# Fitting a minibinder to a CarD-like domain

How can one small protein complement a surface that mixes hydrophobic side chains, charged groups and the polar backbone of β-strands? Burying nonpolar surface is generally favorable, but each polar group that loses its water needs a new partner in the right place. That is the problem posed by this target, a bacterial CarD-like/TRCF RNAP-interacting domain-containing protein.

Target sequence: MHSLKIGDKVIYPAQGLGIIEDIQEESYNGQSIRTFHIRLKCNNTLVVIPSNSAAEIGLRRPVSQKDVNKFFQFLRKCAVDISTDWKDRYKENFDLMKSGQLEDIAVVFKTLFLLSQTKPLSFREKKMLEKSRELIISELAASSCLSPDKISTRLDQCLSSCLKDLKMGPAF

Starting binder, 68 residues: GSKKDAIVVGPKNNEKYRDLTIFYARKYLKKSTIEEIERILELAEDNPFLLSEEQVEIIKEELNRKKQ

Modelled complex:
Amino acid sequence: MHSLKIGDKVIYPAQGLGIIEDIQEESYNGQSIRTFHIRLKCNNTLVVIPSNSAAEIGLRRPVSQKDVNKFFQFLRKCAVDISTDWKDRYKENFDLMKSGQLEDIAVVFKTLFLLSQTKPLSFREKKMLEKSRELIISELAASSCLSPDKISTRLDQCLSSCLKDLKMGPAF
Amino acid sequence: GSKKDAIVVGPKNNEKYRDLTIFYARKYLKKSTIEEIERILELAEDNPFLLSEEQVEIIKEELNRKKQ
């Protein structure tokens, strides 16, 4: 995190893609504190954090271009549990979203998508499904030469295969 | 003028940096207009991951001070 520069793309946990817009030296209690000023793409808001807390917050670089295919392999194969009670499931998914890790967000996305095919989602679950999808698309587009539309199509194809497996079950 | 939405978010759920987080929140909120602060609270309602409850209370306190 100390190597971040103005113009760098970063991932802010649960908010997604941002750009380092500025780096400031500020005084607090007689100490000089370096801060990152991060412009979030999802809502155009400015987030200010101390540089020495960035890693602890979970600020990170986007995954590399080579990791895009690994992500889709993970999404296709990852195990999800759609049988858990609503209250326990929401808390678990909320904690996964807070982690900011792409694989955790993928688990939330897949879980809520598959659940939505069996019963209506609550309003909070619908918003979380939408947010998890947005987070995945924004990071993968930033990590690759693929457009958001191409990433979205690839997500849909992957989930269609996952849905077929769920509905058909293991073939005997 | 251009609308600047500024949200000061320190280390989430980290007592080590709590005072620093409050300091930055108050510092940037003093520069913000009432409209900008109301926009931040609106975004937080739509996105539960954006702000902690403590940050929301600090923002509401500053909004009340500015409206007086």

All structures and effects described here come from a structure prediction model, and no binding has been measured. The starting binder has no reliably predicted position on the target. Each design is made from the best design so far and compared with it.

## The binder's helices, strand and loops

What happens when F23V shrinks a side chain in the binder's first helix? The design comes out behind in the prediction. Valine offers less surface than phenylalanine and suits a helix less well, but neither binder is placed reliably enough to blame a lost contact.

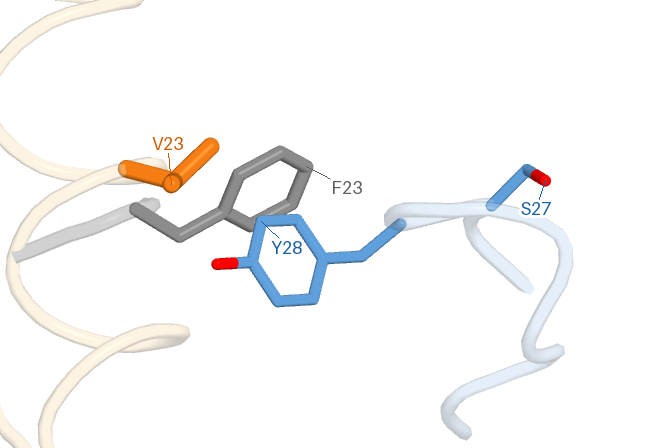
F23V is shown with target S27 and Y28, with the old side chain gray, the new one orange and target residues blue. Dashes in these pictures mark polar contacts in a single prediction; the discussion ignores those that don't recur across predictions.

How do Y17Q, D19L, L43F and P48Q fare together? The set is predicted to be deleterious. It alters two loops and two helices, and without a dependable model of the complex, the cause stays open.

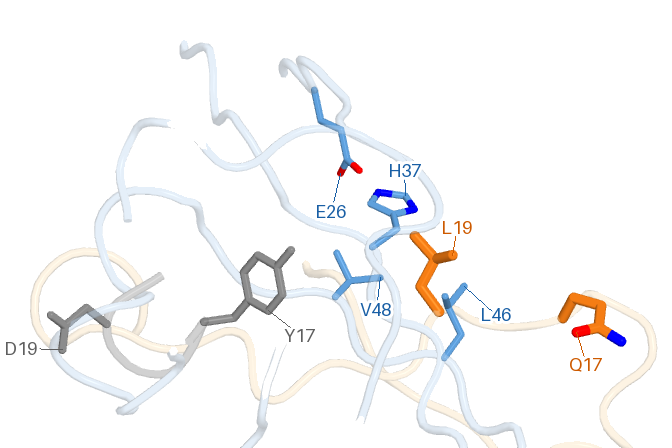
Y17Q and D19L appear with target E26, H37, L46 and V48, with the old binder laid onto the new pose.

What about D5N combined with Y28V? The pair is predicted to be neutral. The binder gives up a loop charge and an aromatic ring in its first helix, and its placement stays uncertain.

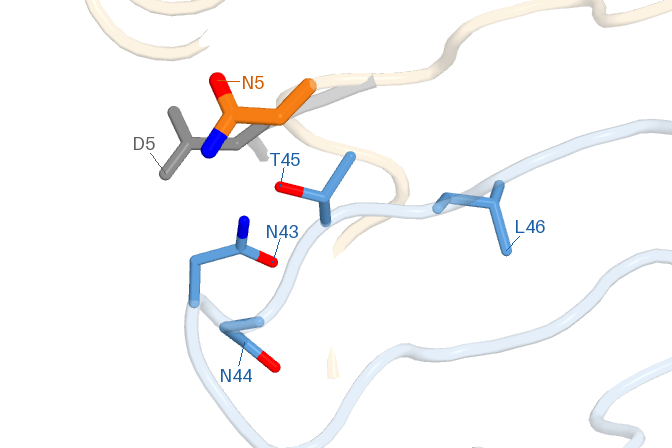
D5N is shown with target N43, N44, T45 and L46.

Do A6E, I7V, L20M and L50Y change the picture? The design comes out about level. Two substitutions lie in the binder's strand, one in its first helix and one in a loop, yet no trustworthy interface emerges.

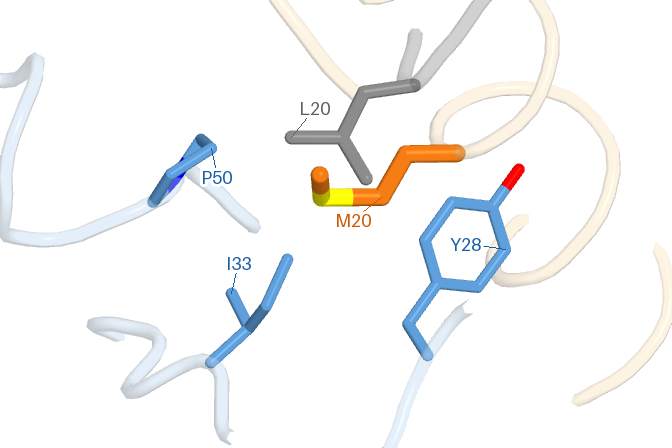
L20M appears with target Y28, I33 and P50.

What follows from the loop substitutions V9D and K12V? The modelled interaction is essentially unchanged. The stretch after the binder's strand becomes more negative, with still no clear way of docking.

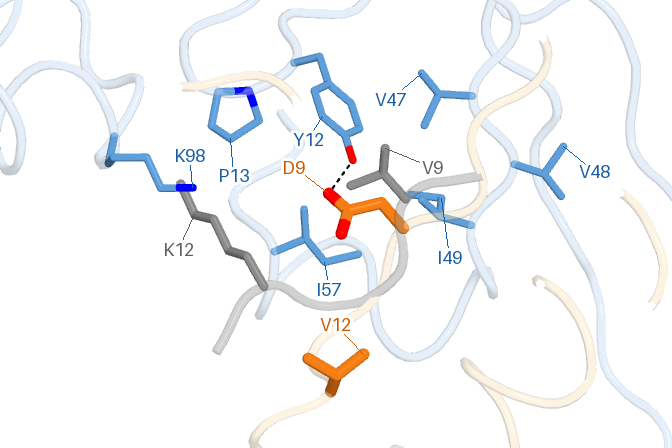
V9D and K12V are shown with target residues including Y12, P13, V47 and I57.

Does D5E make a difference? It is predicted to be neutral. Glutamate keeps the charge and adds a methylene group, and the binder's position remains unresolved.

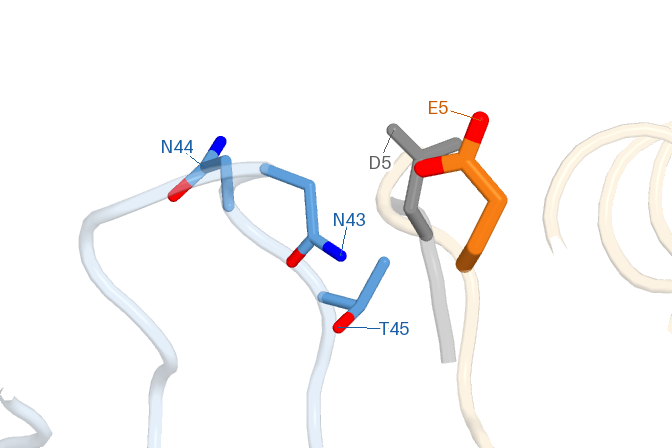
D5E appears with target N43, N44 and T45.

How does the first helix take D19F with K27H? The modelled interaction gets weaker. Two charged side chains give way to rings, but there are no reliable contacts to explain the loss. The starting binder remains the best design so far.

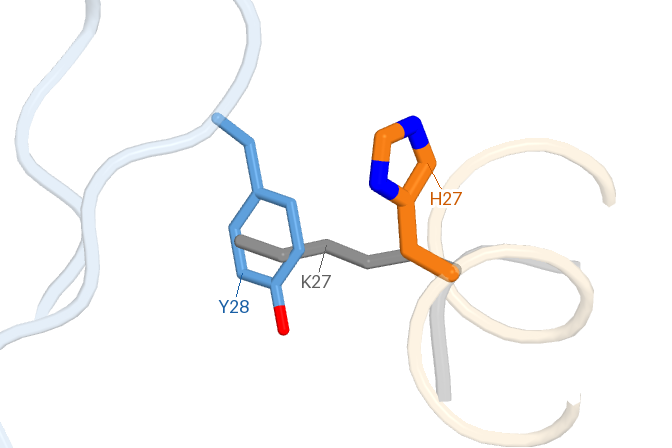
K27H is shown with target Y28, with the old binder laid onto the new pose.

What do N47D in a loop and I59V in the third helix do? They come out far ahead in the prediction, and both are carried forward. The binder now has a defined position, in which its D47 forms a hydrogen bond to target Q15 and a salt bridge with target K131.

Aspartate is close to asparagine in shape but adds a negative charge that complements lysine. Binder V59 makes no consistent target contact, so D47 is the likelier cause, although the two are not tested separately.

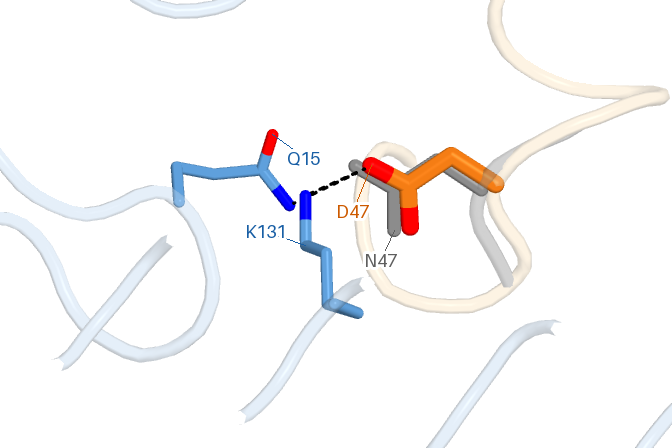
N47D appears with target Q15 and K131.

## Around the target's strands

What is the effect of K12P, in the loop after the binder's strand? The modelled interaction gets much stronger, making this the best design so far. Binder K12 has no lasting target contact, and P12 only grazes target Y12.

The larger changes lie along the strand. The backbone hydrogen bond from binder I7 to target L46 gives way to one from binder A6, while I7 now packs against L46. Binder D5 gains a salt bridge with target R39, and binder V8 and V9 lose their packing against target V48 and V47, respectively. Proline restricts the backbone, so it may help by shaping the loop and resetting how the strand lies.

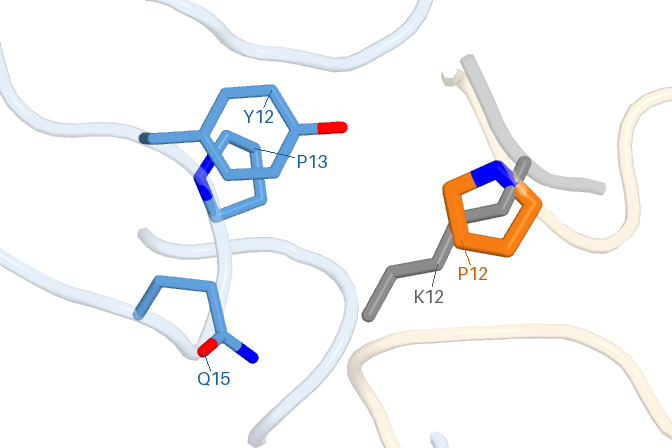
K12P is shown with target Y12, P13 and Q15.

How does a larger ring, Y28W, fare in the binder's first helix? It is predicted to be strongly deleterious. Binder Y28 hydrogen-bonds to target E26 and rests against target E26 and V48. Tryptophan keeps V48 and reaches target H37, but loses both E26 contacts. Binder Y24 also loses its hydrogen bonds to the backbone of target E26 and S27, while gaining packing against target T35. The new packing apparently cannot repay the lost polar contacts.

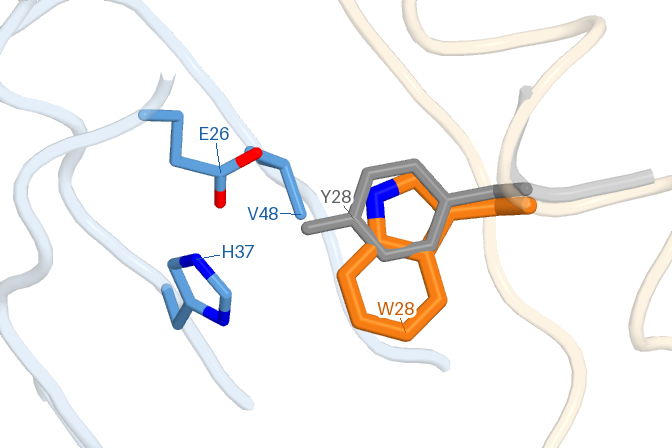
Binder Y28W appears with target E26, H37 and V48.

What does G10P do just beyond the binder's strand? The design falls behind in the prediction. Binder G10 makes a backbone hydrogen bond with target V48, whereas P10 lies against target Y12 and V47. Proline has no amide hydrogen to donate, which may explain the missing bond. Binder P11 also loses its packing against target I57, and new packing by binder Y17 and Y24 does not appear to compensate.

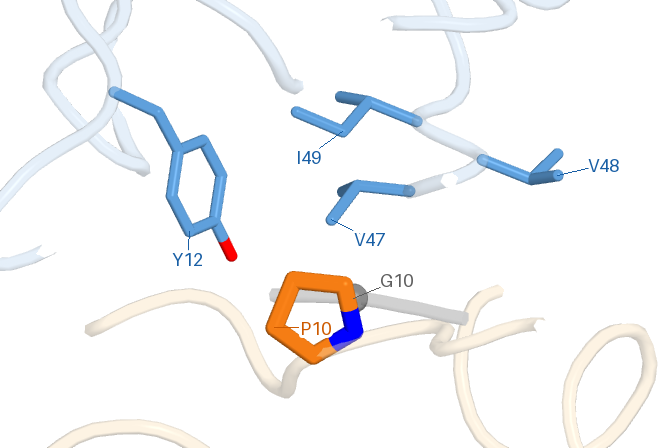
G10P is shown with target Y12, V47, V48 and I49.

What if V8L lengthens a side chain within the strand? The modelled interaction gets much weaker. Leucine keeps the backbone hydrogen bonds to target L46 and V48 and adds packing against target V47, so its own contacts do not explain the drop. Further away, binder Y24 loses its hydrogen bond to the backbone of target E26. The extra bulk may disturb how strand and helix sit together.

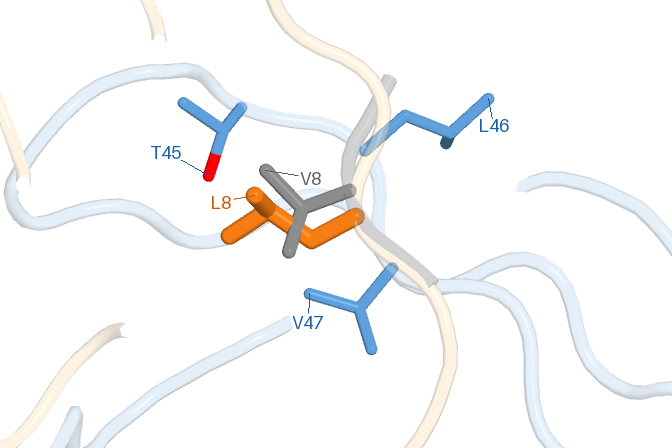
V8L appears with target T45, L46 and V47.

How do the β-branched substitutions A6V and V8I compare? They come out far behind in the prediction. Both positions keep their backbone hydrogen bonds and add packing against target T45, and binder N14 gains a hydrogen bond to target E56. Once again, however, binder Y24 loses its bond to the target E26 backbone. Since valine and isoleucine both suit strands, size seems a likelier problem than backbone preference, though neither substitution is isolated.

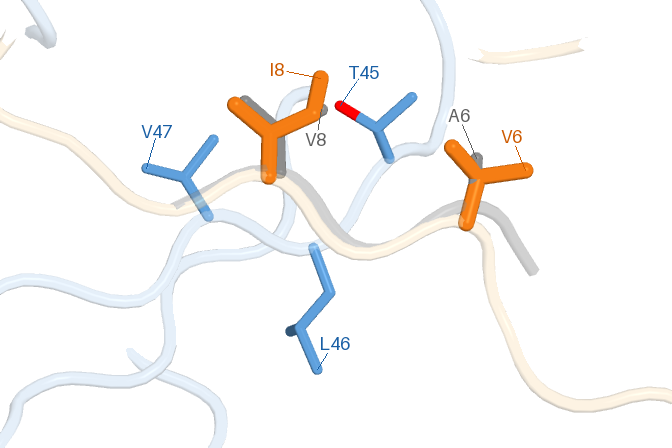
V8I and A6V are shown with target T45, L46 and V47.

## The target's aromatic patches

What happens when P48R puts a charge beside binder D47? The substitution is predicted to be deleterious. Binder P48 sits against the ring of target F94. Arginine gives up that contact and brings its positive charge near target R124, so lost packing and repulsion plausibly both contribute.

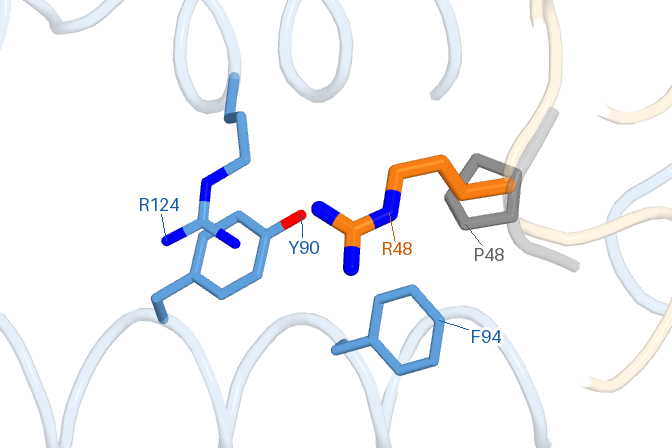
P48R appears with target Y90, F94 and R124.

What comes of combining I7L, D19N, F23Y and Y24R? The modelled interaction gets far weaker. Binder Y24 packs against target E26 and Y28 and hydrogen-bonds to the backbone of target E26 and S27. Arginine trades these contacts for a salt bridge with E26 and packing against target V48.

Binder L7 only brushes target T45 and L46, where I7 packs against L46, and binder positions 19 and 23 keep similar contacts with target Y28. Positions 24 and 7 are therefore the main suspects, but their effects cannot be separated.

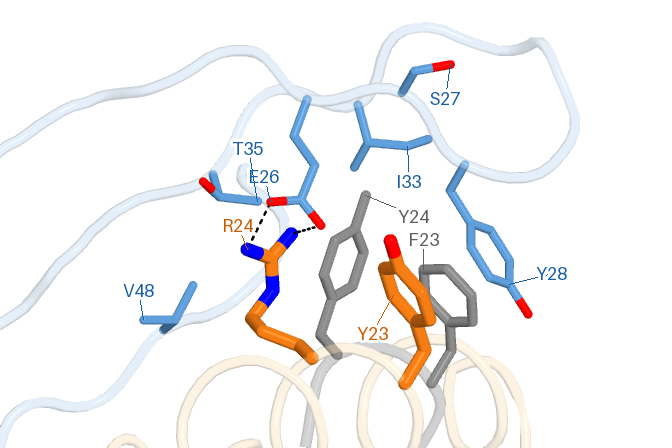
Y24R and F23Y are shown with target residues including E26, S27, Y28 and V48.

## Loops and helices across the interface

How do K4R, G10P, A25L and R39Y behave as a set? They are predicted to be beneficial, and all four join the best design so far. The binder shifts on the target. Its P10 gives up glycine's backbone bond to target V48, but packs against target Y12, Q15 and V47 and hydrogen-bonds through its backbone to Y12. Binder R4 gains a backbone hydrogen bond to target R39, which loses its salt bridge with binder D5. Binder position 25 still has no persistent target contact, and position 39 remains marginal.

Elsewhere, binder V8 loses its backbone bond to target V48, while binder I7, P12 and N13 gain packing against target V48, I57 and P13, respectively. Because G10P alone is predicted to be deleterious, its companions must matter, perhaps by favoring a position that accommodates proline. No single one can be credited.

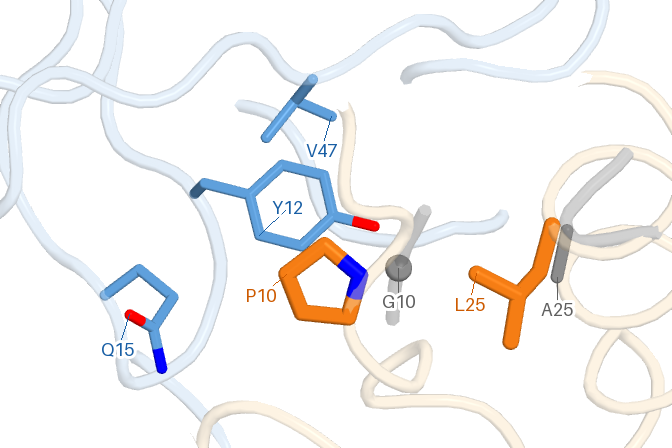
G10P and A25L appear with target Y12, Q15 and V47, with the old binder laid onto the new pose.

What do two aromatic substitutions, T21F and P48W, bring? The design comes out behind in the prediction. Binder F21 keeps threonine's contact with target I57 and adds P50 and S53. Binder W48 extends from target F94 to M97, K98, M128 and K131. However, the binder shifts again: its P10 loses the hydrogen bond to target Y12 and the packing against Q15, and its I7 leaves target V48. The large rings may gain local contact at the expense of the fit elsewhere.

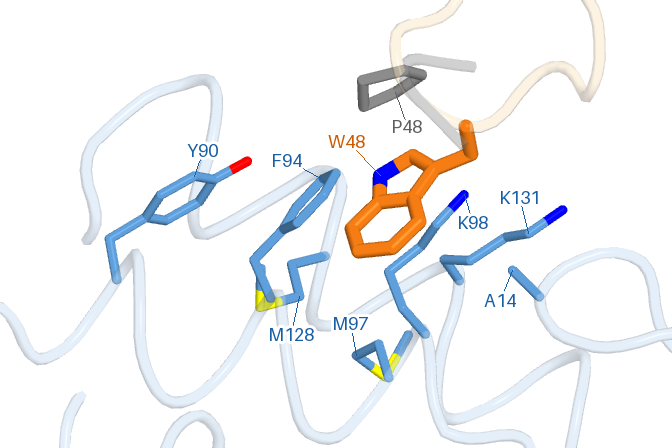
P48W is shown with target residues including F94, M97, K98, M128 and K131.

How do the smaller loop residues of Y17N and L50V fare? The pair is predicted to be strongly deleterious. Binder Y17 lies against target E56, whereas asparagine only skims target S53 and E56. Binder position 50 makes light contact either way. The same P10 and I7 contacts disappear as in the previous design. Losing the tyrosine ring may loosen this region, although L50V could also contribute.

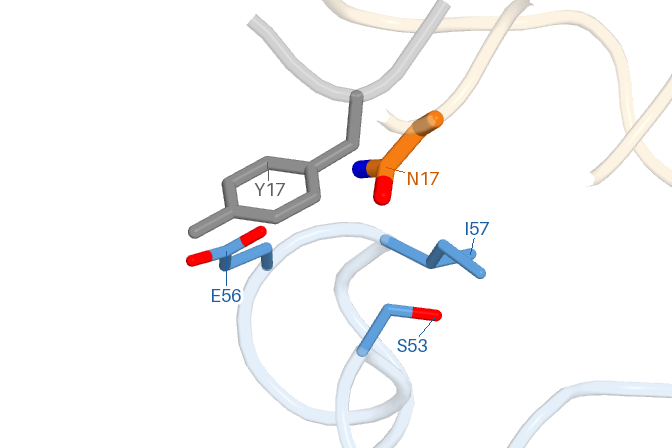
Y17N appears with target S53, E56 and I57.

## The whole interface

The best design overall carries K4R, G10P, K12P, A25L, R39Y, N47D and I59V. It comes out far ahead of the starting binder in the prediction, with a confidently modelled interface.

Final sequence: GSKRDAIVVPPPNNEKYRDLTIFYLRKYLKKSTIEEIEYILELAEDDPFLLSEEQVEIVKEELNRKKQ

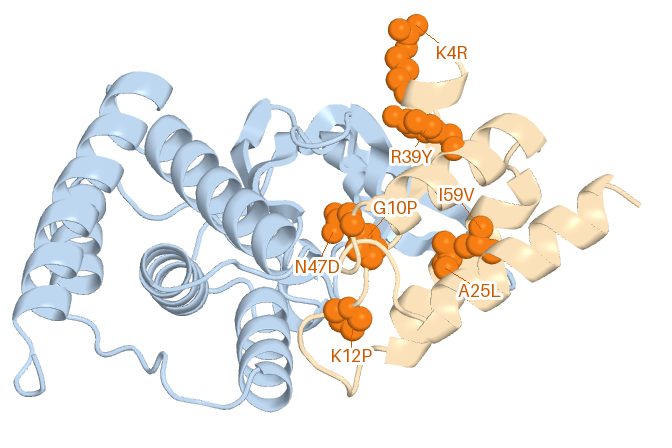
The final complex shows the target in pale blue and the binder in pale orange, with side chains that differ from the start as orange spheres.

Along the target's strand, the predictions favor backbone pairing with target L46 through binder A6 and V8, with I7 covering target L46 and V48. Positions 6 and 8 do best kept compact. In the following loop, proline is favored at binder position 12, and at position 10 only alongside other substitutions. Binder N13 adds hydrogen bonds to the backbone of target I57 and S99.

Near target Q15 and K131, the predictions favor an acidic residue at binder position 47, followed by nonpolar rings. Binder P48 meets target F94, and binder F49, which is never varied, lies among target A14, F94, M97 and M128.

In and before the binder's first helix, they favor keeping the aromatic residues: Y17 against target E56, F23 against target Y28, Y24 against target P50, and Y28 hydrogen-bonded to target E26, which also pairs with binder K27. Several large predicted losses coincide with binder Y24 losing a hydrogen bond to the target backbone, but the final design also lacks that bond, so it is not a strict requirement.

The predictions argue against positive charge at binder position 48, extra bulk at positions 8 and 28, and large rings at 21 and 48 together. On this surface, a side chain that gains contacts of its own can still weaken the modelled interaction as a whole.